# Mutations in a minibinder for ribose-phosphate diphosphokinase

The target is a bacterial ribose-phosphate diphosphokinase.

Target sequence: MEGKVTVLSPDAGGVKRAERYARHLDASVAFIYKRRDPVAHNESAALSMAGKVKDRHVLIVDDMIDTAGTVCNAAEMVREFGAKSVRITATHGIFSEPSLDRIKNAPVEEVIVTNTLPVASDIAALDKVKVLSIAPILAETLSAIFMDSSVSEIFLGENA

Starting binder: SRERIIQTLKGIEIELRELLGKVENEENRKTIEELIEEVKEQQENPNEKGIFKIENKIFKDLTYIAKQDPSLAEKINFIFGLILILYIVVRN

The two are predicted to dock like this:
Amino acid sequence: MEGKVTVLSPDAGGVKRAERYARHLDASVAFIYKRRDPVAHNESAALSMAGKVKDRHVLIVDDMIDTAGTVCNAAEMVREFGAKSVRITATHGIFSEPSLDRIKNAPVEEVIVTNTLPVASDIAALDKVKVLSIAPILAETLSAIFMDSSVSEIFLGENA
Amino acid sequence: SRERIIQTLKGIEIELRELLGKVENEENRKTIEELIEEVKEQQENPNEKGIFKIENKIFKDLTYIAKQDPSLAEKINFIFGLILILYIVVRN
């Protein structure tokens, strides 16, 4: 990613975490919050954004994605405000309905999660979704076993 | 960029050293020390294959440690978030 980076929290509760990531990246921080104005006709339903996203690569960070409403709404707002690119990262992917449709339609380049929780195959099959496996070495070992049956026979017969 | 990759790797090193300070089990300490050395090596001359290997090793080793000591899970989850960011930075 060439250019300036902003780490964005999709809500005010995650700002400290976003700041810690931003410090390690020498990046700016931004966040989305609910505006409280009891006099206004729209009684704190309005979302506001603090921090700069225009012409920046924006990383939306959260600890998990469930129905994806919050992160996808954040992506739409950030894109509307002129971000150069938008990516969503979360450590855990729950992906309850209707996350599949929301992620399909979200204006993001990528959604990146780990498989600390199982990720449904329809989610994992989306081109924009990347799942970083916590056990890729085990997956490679199992692949080698299935592609070379003589290794399996060695384990079962001779090299116990 | 190369500079951003190195800076993210330095961030991972810092967080691994903080984790090391919370671990008393000698085998787990050695595991984290090895991760720190490998992350330091990638800072000098980063390459995509070497970074992919260290990302996978961090996921594997720290998941094992978190299962043994759930009190470390919050710190380990934060480190996993940095690995996700490193993945993005390396590929873009």
């Amino acid at each position: 990613m060439e250019g300036k980076v902003t780490v964005l929290s999709p809500d005010a509760g995650g700002v400290k975490r976003a700041e810690r990531y931003a410090r390690h990246l020498d990046a700016s921080v931004a966040f989305i919050y609910k505006r409280r104005d009891p006099v206004a006709h729209n009684e704190s339903a309005a979302l506001s954004m603090a921090g700069k996203v225009k012409d920046r690569h924006v990383l939306i960070v959260d600890d998990m994605i469930d129905t994806a409403g919050t992160v996808c709404n954040a992506a739409e707002m950030v894109r509307e405000f002129g971000a150069k690119s938008v990516r969503i990262t979360a450590t855990h992917g729950i992906f309850s309905e209707p996350s599949l449709d929301r992620i399909k339609n979200a204006p993001v380049e990528e959604v990146i999660v780990t498989n600390t929780l199982p990720v449904a195959s329809d989610i994992a099959a989306l081109d924009k979704v990347k799942v970083l496996s916590i056990a890729p070495i085990l997956a490679e070992t199992l692949s080698a076993i299935f592609m070379d049956s003589s290794v399996s026979e060695i384990f079962l017969g001779e090299n116990a | 960029s190369r500079e951003r990759i190195i800076q993210t790797l330095k961030g991972i090193e810092i967080e691994l050293r903080e984790l090391l300070g919370k671990v008393e089990n000698e085998e787990n300490r050695k595991t984290i020390e090895e991760l720190i050395e490998e992350v330091k090596e990638q800072q000098e001359n980063p390459n995509e294959k070497g970074i992919f290997k260290i990302e996978n090793k961090i996921f594997k080793d720290l998941t094992y440690i978190a299962k043994q000591d759930p009190s470390l899970a919050e710190k380990i989850n934060f480190i996993f978030g940095l690995i996700l960011i490193l993945y993005i930075v390396v590929r873009n």

All structures and effects on binding described here are a computer model's predictions, not measurements.

## E38L and F59L

What happens when the starting binder takes E38L in helix 2 and F59L in helix 3?

The pair is predicted to improve binding and is carried forward. Position 38 has no lasting target contact either way. Phe59 lies against the target's Thr114, Leu132 and Ile134, whereas the smaller Leu59 keeps only Leu132. The binder's Asn77 also gains a backbone hydrogen bond to the target's Thr91. Leucine may fit more easily, but neither mutation can be credited alone.

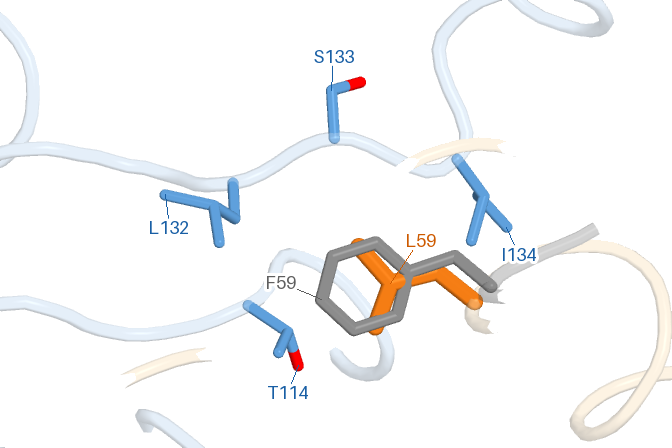
F59L beside Thr114, Leu132, Ser133 and Ile134, with the old side chain gray, the new one orange and target residues blue. Each close-up shows one of several predicted models, with close polar atoms joined by dashes; the text counts only contacts that most of the models share.

## S1A, F78I and I85T

How does the best design so far respond to S1A at its tip, with F78I and I85T in helix 4?

The calculation strongly disfavors this design. Phe78 spreads across Arg17, Arg20, Tyr21 and His24 on a target helix, while Ile78 reaches only Arg20. Thr85 retains the target's Leu25 but loses Ile85's contacts with its Tyr21 and Leu59. Position 1 contributes little either way, so reduced nonpolar cover around Tyr21 is the likelier cause.

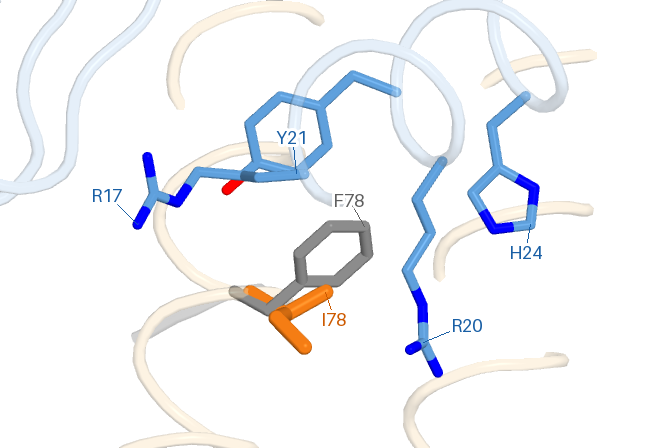
F78I with the target's Arg17, Arg20, Tyr21 and His24.

## L59R and Y64M

What do L59R and Y64M do in helix 3?

Together they are predicted to destabilize the complex greatly. Arg59 keeps leucine's contact with the target's Leu132 and adds Ile134, while position 64 stays off the interface. The contacts do not explain the drop, though a charge beside these hydrophobic residues may be costly.

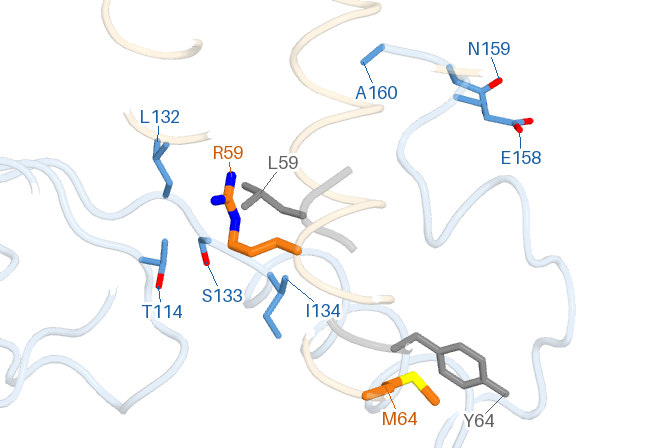
L59R and Y64M, with target residues including Thr114, Leu132 and Ile134.

## I14F, L59Q and K60R

And if I14F in helix 1 accompanies L59Q and K60R?

Predicted binding is severely impaired. Phe14 only grazes the target's His24, where isoleucine sat snugly. Gln59 exchanges the target's Leu132 for a hydrogen bond to Asn115, and Arg60 loses lysine's faint contact with Ile134. The binder also settles differently, and its Arg4 releases the target's N-terminus, so the cost is hard to assign.

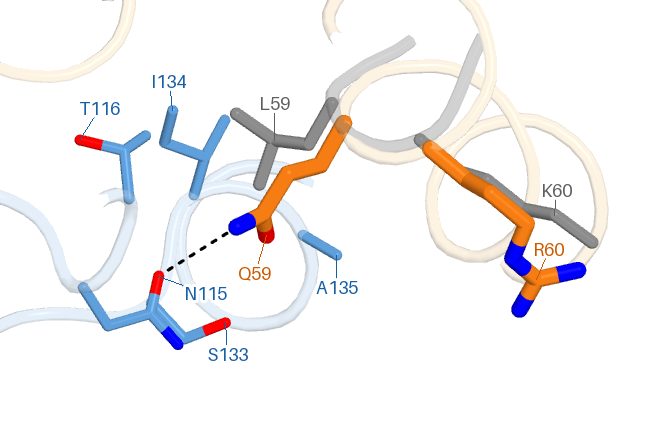
L59Q and K60R near the target's Asn115, Thr116 and Ile134, with the old binder superimposed on the new pose.

## E15V and F78T

What follows from E15V in helix 1 together with F78T?

The calculation disfavors them by a wide margin. Glu15 forms a salt bridge with the target's Arg20 and a hydrogen bond to His24, and valine can make neither. Thr78 retains only Arg20 from phenylalanine's broad footprint. Both mutations probably loosen the hold on the same target helix.

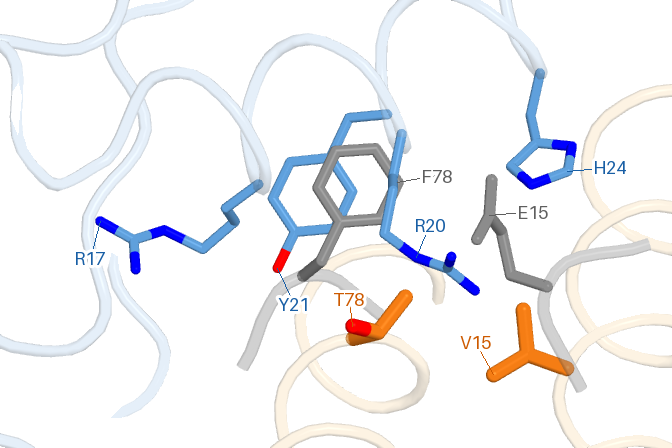
F78T and E15V beside the target's Arg17, Arg20, Tyr21 and His24.

## E15R and N77M

How does E15R fare alongside N77M in helix 4?

A large destabilization of the complex is predicted. Arg15 replaces the salt bridge to the target's Arg20 with a neighboring positive charge. Met77 merely brushes the target's Thr91 and His92, to which Asn77 was hydrogen-bonded. Repulsion and lost polar pairing could both contribute.

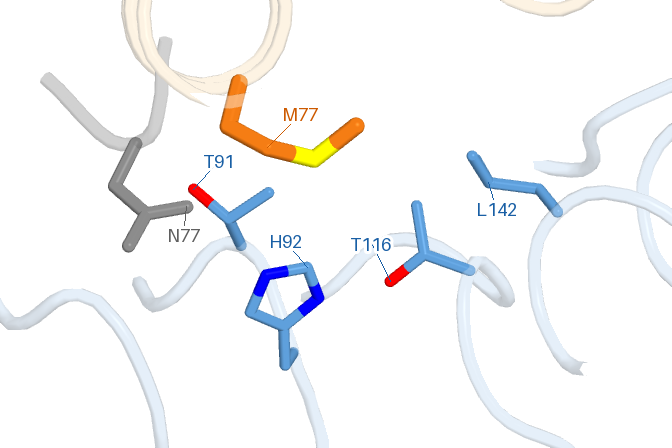
N77M near the target's Thr91, His92, Thr116 and Leu142.

## G50K, K60H and N77D

What comes of G50K and K60H in helix 3, combined with N77D?

This combination is predicted to stabilize the complex and becomes the best design so far. Asp77 preserves asparagine's hydrogen bonds to the target's Thr91 and His92 and adds a side-chain bond to Thr91. A short hydrogen-bond acceptor seems to suit this loop.

His60 rests against the target's Pro136, whereas lysine only skimmed Ile134. Position 50 makes no lasting target contact, although replacing glycine could steady the helix. Each mutation's share is unknown.

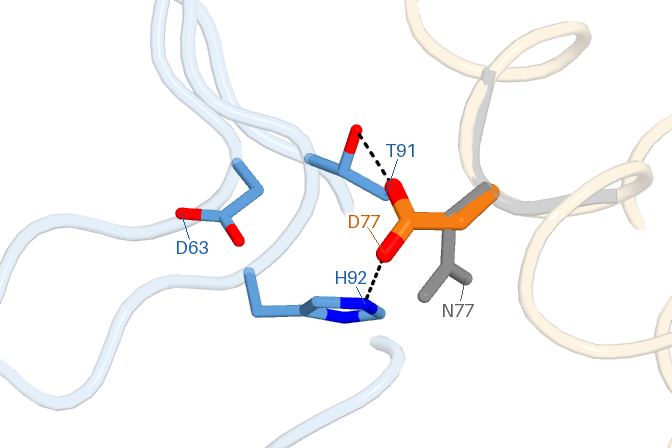
N77D with the target's Asp63, Thr91 and His92.

## G11R, E15D and F78H

What happens with G11R and E15D in helix 1, plus F78H?

They are heavily disfavored by the calculation, which finds no reliable placement for the binder. The new contacts are therefore unknown. Previously, Gly11 lay just within reach of the target's His24, Glu15 paired with Arg20, and Phe78 covered Arg17, Arg20 and Tyr21. Crowding by arginine, aspartate's shorter reach and histidine's polarity are all possible causes.

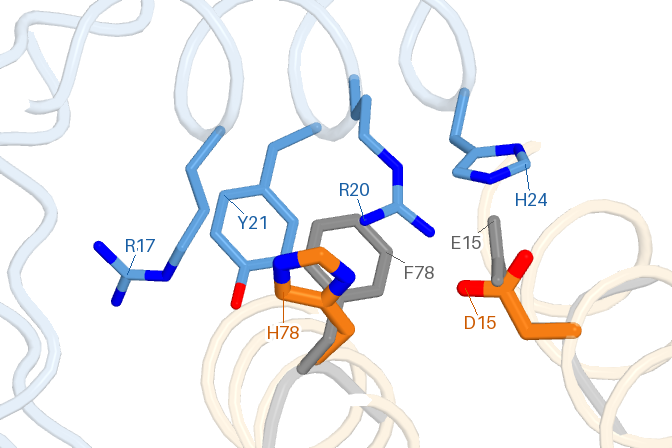
F78H and E15D near the target's Arg17, Arg20, Tyr21 and His24, with the variant superimposed on the earlier design's pose.

## L59G, F78L and L82S

What is the effect of the smaller side chains in L59G, F78L and L82S?

They are predicted to impair binding sharply. Leu59 touches the target's Leu132 and Ile134 in the best design so far, and glycine leaves only a trace of the latter contact. Leu78 keeps the target's Arg20 and Tyr21 but misses Arg17. In helix 4, Ser82 hardly reaches Tyr21, whereas leucine met both it and His24. The design probably buries too little nonpolar surface.

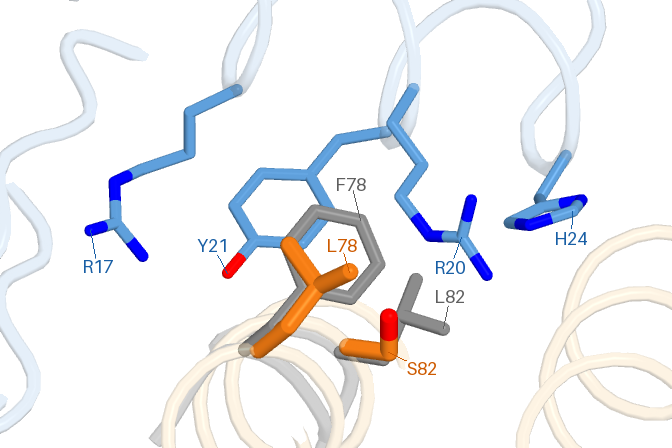
F78L and L82S facing the target's Arg17, Arg20, Tyr21 and His24.

## E15W, E55P and L82M

How do E15W, E55P and L82M affect the complex?

The prediction is a much less stable complex. Trp15 lies against the target's Arg20 and still hydrogen-bonds to His24, but the salt bridge is gone. Met82 keeps leucine's partners, Tyr21 and His24. Pro55 makes closer contact with the target's Leu132 than glutamate did, yet proline lacks a backbone NH and may distort helix 3.

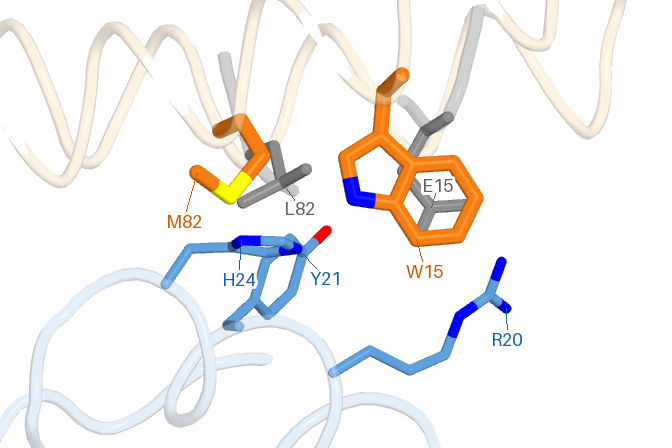
E15W and L82M with the target's Arg20, Tyr21 and His24.

## L59R and H60F

What if L59R is paired with H60F?

The calculation disfavors this pair. Arg59 leaves the target's Leu132 and Ile134 for Ala135, and Phe60 loses histidine's contact with Pro136. The binder repositions, breaking the hydrogen bonds from its Arg4 to the target's Met1 and Gly3. Arginine again looks ill-suited to position 59, though it is never tested alone.

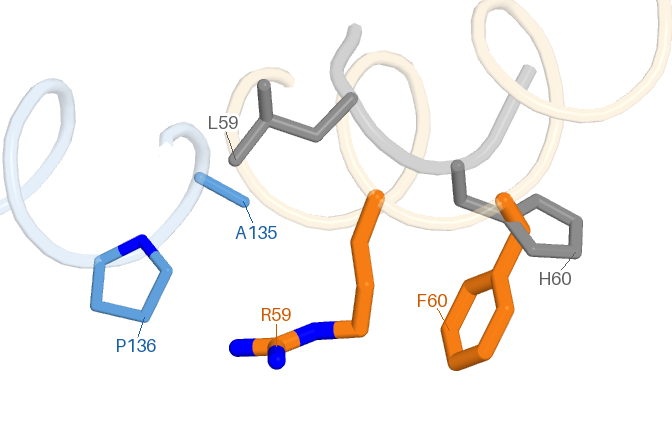
L59R and H60F near the target's Ala135 and Pro136, with the old binder superimposed on the new pose.

## L82Y, L84Q and V89I

How does helix 4 respond to L82Y, L84Q and V89I?

These mutations are predicted to impair binding greatly. Leu84 nestles among Thr89, Ala90, Ile112, Val113 and Leu132 on the target's strands. Gln84 keeps part of that contact and hydrogen-bonds to the backbone of Ala90 and Ile112, which may not repay the cost of burying an amide.

Tyr82 bonds to the backbone of the target's Arg20 and Tyr21 but loses His24, as does the binder's Glu15. Position 89 only grazes the target's Met1 either way.

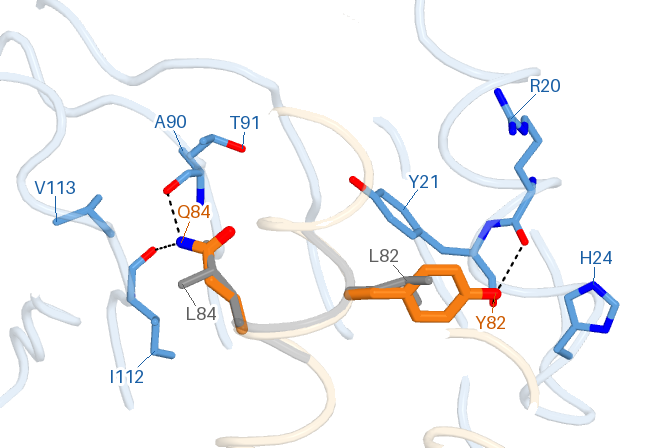
L84Q and L82Y, with target residues including Tyr21, His24, Ala90 and Ile112.

## K53I and H60Y

What do K53I and H60Y bring to helix 3?

They are predicted to destabilize the complex. Ile53 loses lysine's contact with the target's Ile137. Tyr60 covers more than histidine did, touching Ile134 and Ala135 as well as Pro136. The loss at position 53 may outweigh that gain, but the contacts do not settle the matter.

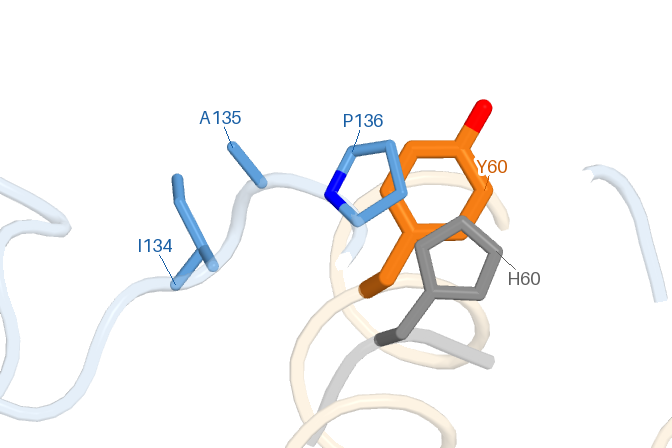
H60Y beside the target's Ile134, Ala135 and Pro136.

## K53W and F80N

What about K53W together with F80N in helix 4?

Predicted binding is essentially unchanged, so the best design so far stays in place. Trp53 keeps the target's Ile137 and also reaches Ile145. Asn80 only brushes the target's Thr91, where phenylalanine lay against both Thr91 and Thr116. A gain and a loss may cancel, or neither may matter much.

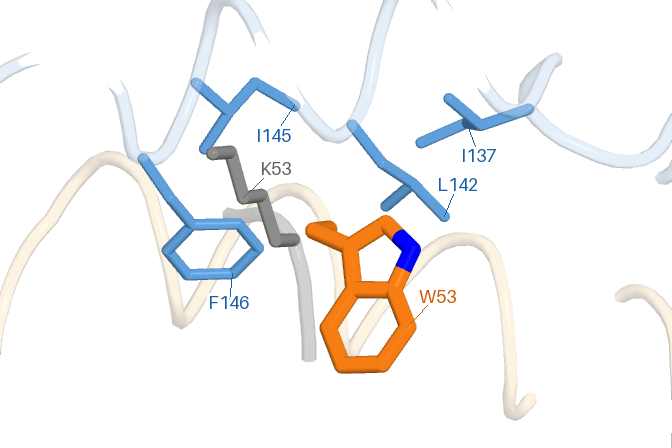
K53W with the target's Ile137, Leu142, Ile145 and Phe146.

## K53E and L59Y

How does the binder fare with K53E and L59Y?

This design is disfavored by the calculation. Glu53 loses the target's Ile137. Tyr59 extends well beyond leucine's partners, Leu132 and Ile134, and hydrogen-bonds to Thr114, Asn115 and Thr116. Meanwhile the binder's His60 loses Pro136 and its Asp77 loses the bonds to Thr91. The larger ring may gain its contacts at its neighbors' expense.

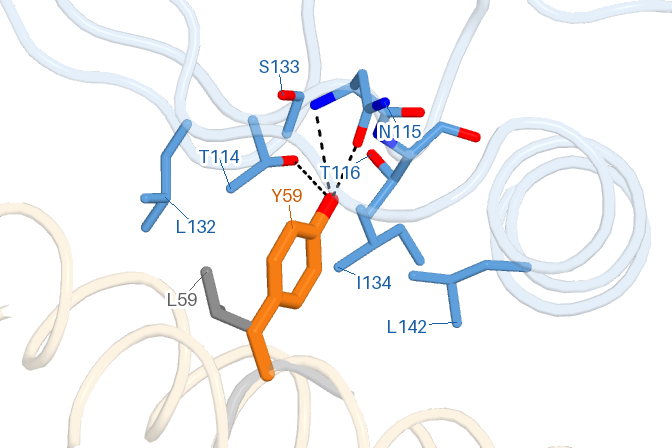
L59Y among target residues including Thr114, Asn115, Thr116, Leu132 and Ile134, with the old binder superimposed on the new pose.

## L82V and Y87P

What results from L82V and Y87P in helix 4?

The pair is predicted to destabilize the complex severely. Val82 keeps leucine's contacts with the target's Tyr21 and His24. Tyr87 spans the target's Ile112, Lys130 and Leu132, but proline retains only Leu132. Proline could also disrupt the binder's main contact helix, making it the likelier cause.

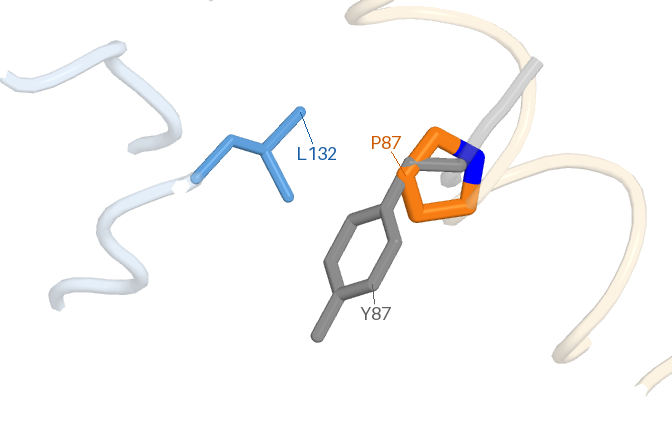
Y87P beside the target's Leu132, with the old binder superimposed on the new pose.

## What does this target want from a binder?

The best design overall carries E38L, G50K, F59L, K60H and N77D. The calculation strongly favors it over the starting binder and models its interface with confidence.

Final binder: SRERIIQTLKGIEIELRELLGKVENEENRKTIEELIELVKEQQENPNEKKIFKIENKILHDLTYIAKQDPSLAEKIDFIFGLILILYIVVRN

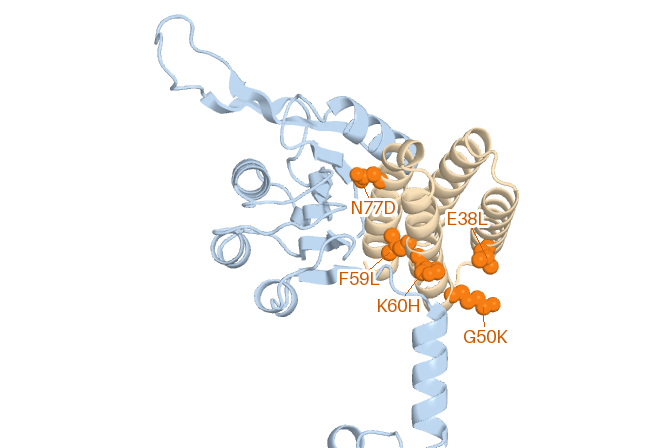
The whole final complex, with the target pale blue, the binder pale orange and side chains that differ from the start shown as orange spheres.

The predictions favor an intact helix 4 with a hydrophobic face. The binder's Phe78, Leu82 and Ile85 cover the target helix around Tyr21, while Leu84, Tyr87 and Ile88 meet the strands around Ile112. In helix 3, they favor a medium-sized nonpolar Leu59 against the target's Leu132 and Ile134, with His60 beside Pro136.

Polar pairings complete the modelled interface. Position 15 does best as glutamate, reaching the target's Arg20 and His24, and position 77 as a short acceptor such as aspartate, facing Thr91 and His92. The binder's Arg4 and Asn92 hold the target's N-terminus, and Arg91 pairs with its Glu110, though none of these three is varied.

Because every design combines mutations, lessons about single positions remain inferences. The predictions argue against replacing Glu15, shrinking Phe78, putting polar residues at positions 59, 82, 84 or 85, and placing proline within the contact helices. Extra contacts alone do not ensure better predicted binding, especially when existing ones are lost.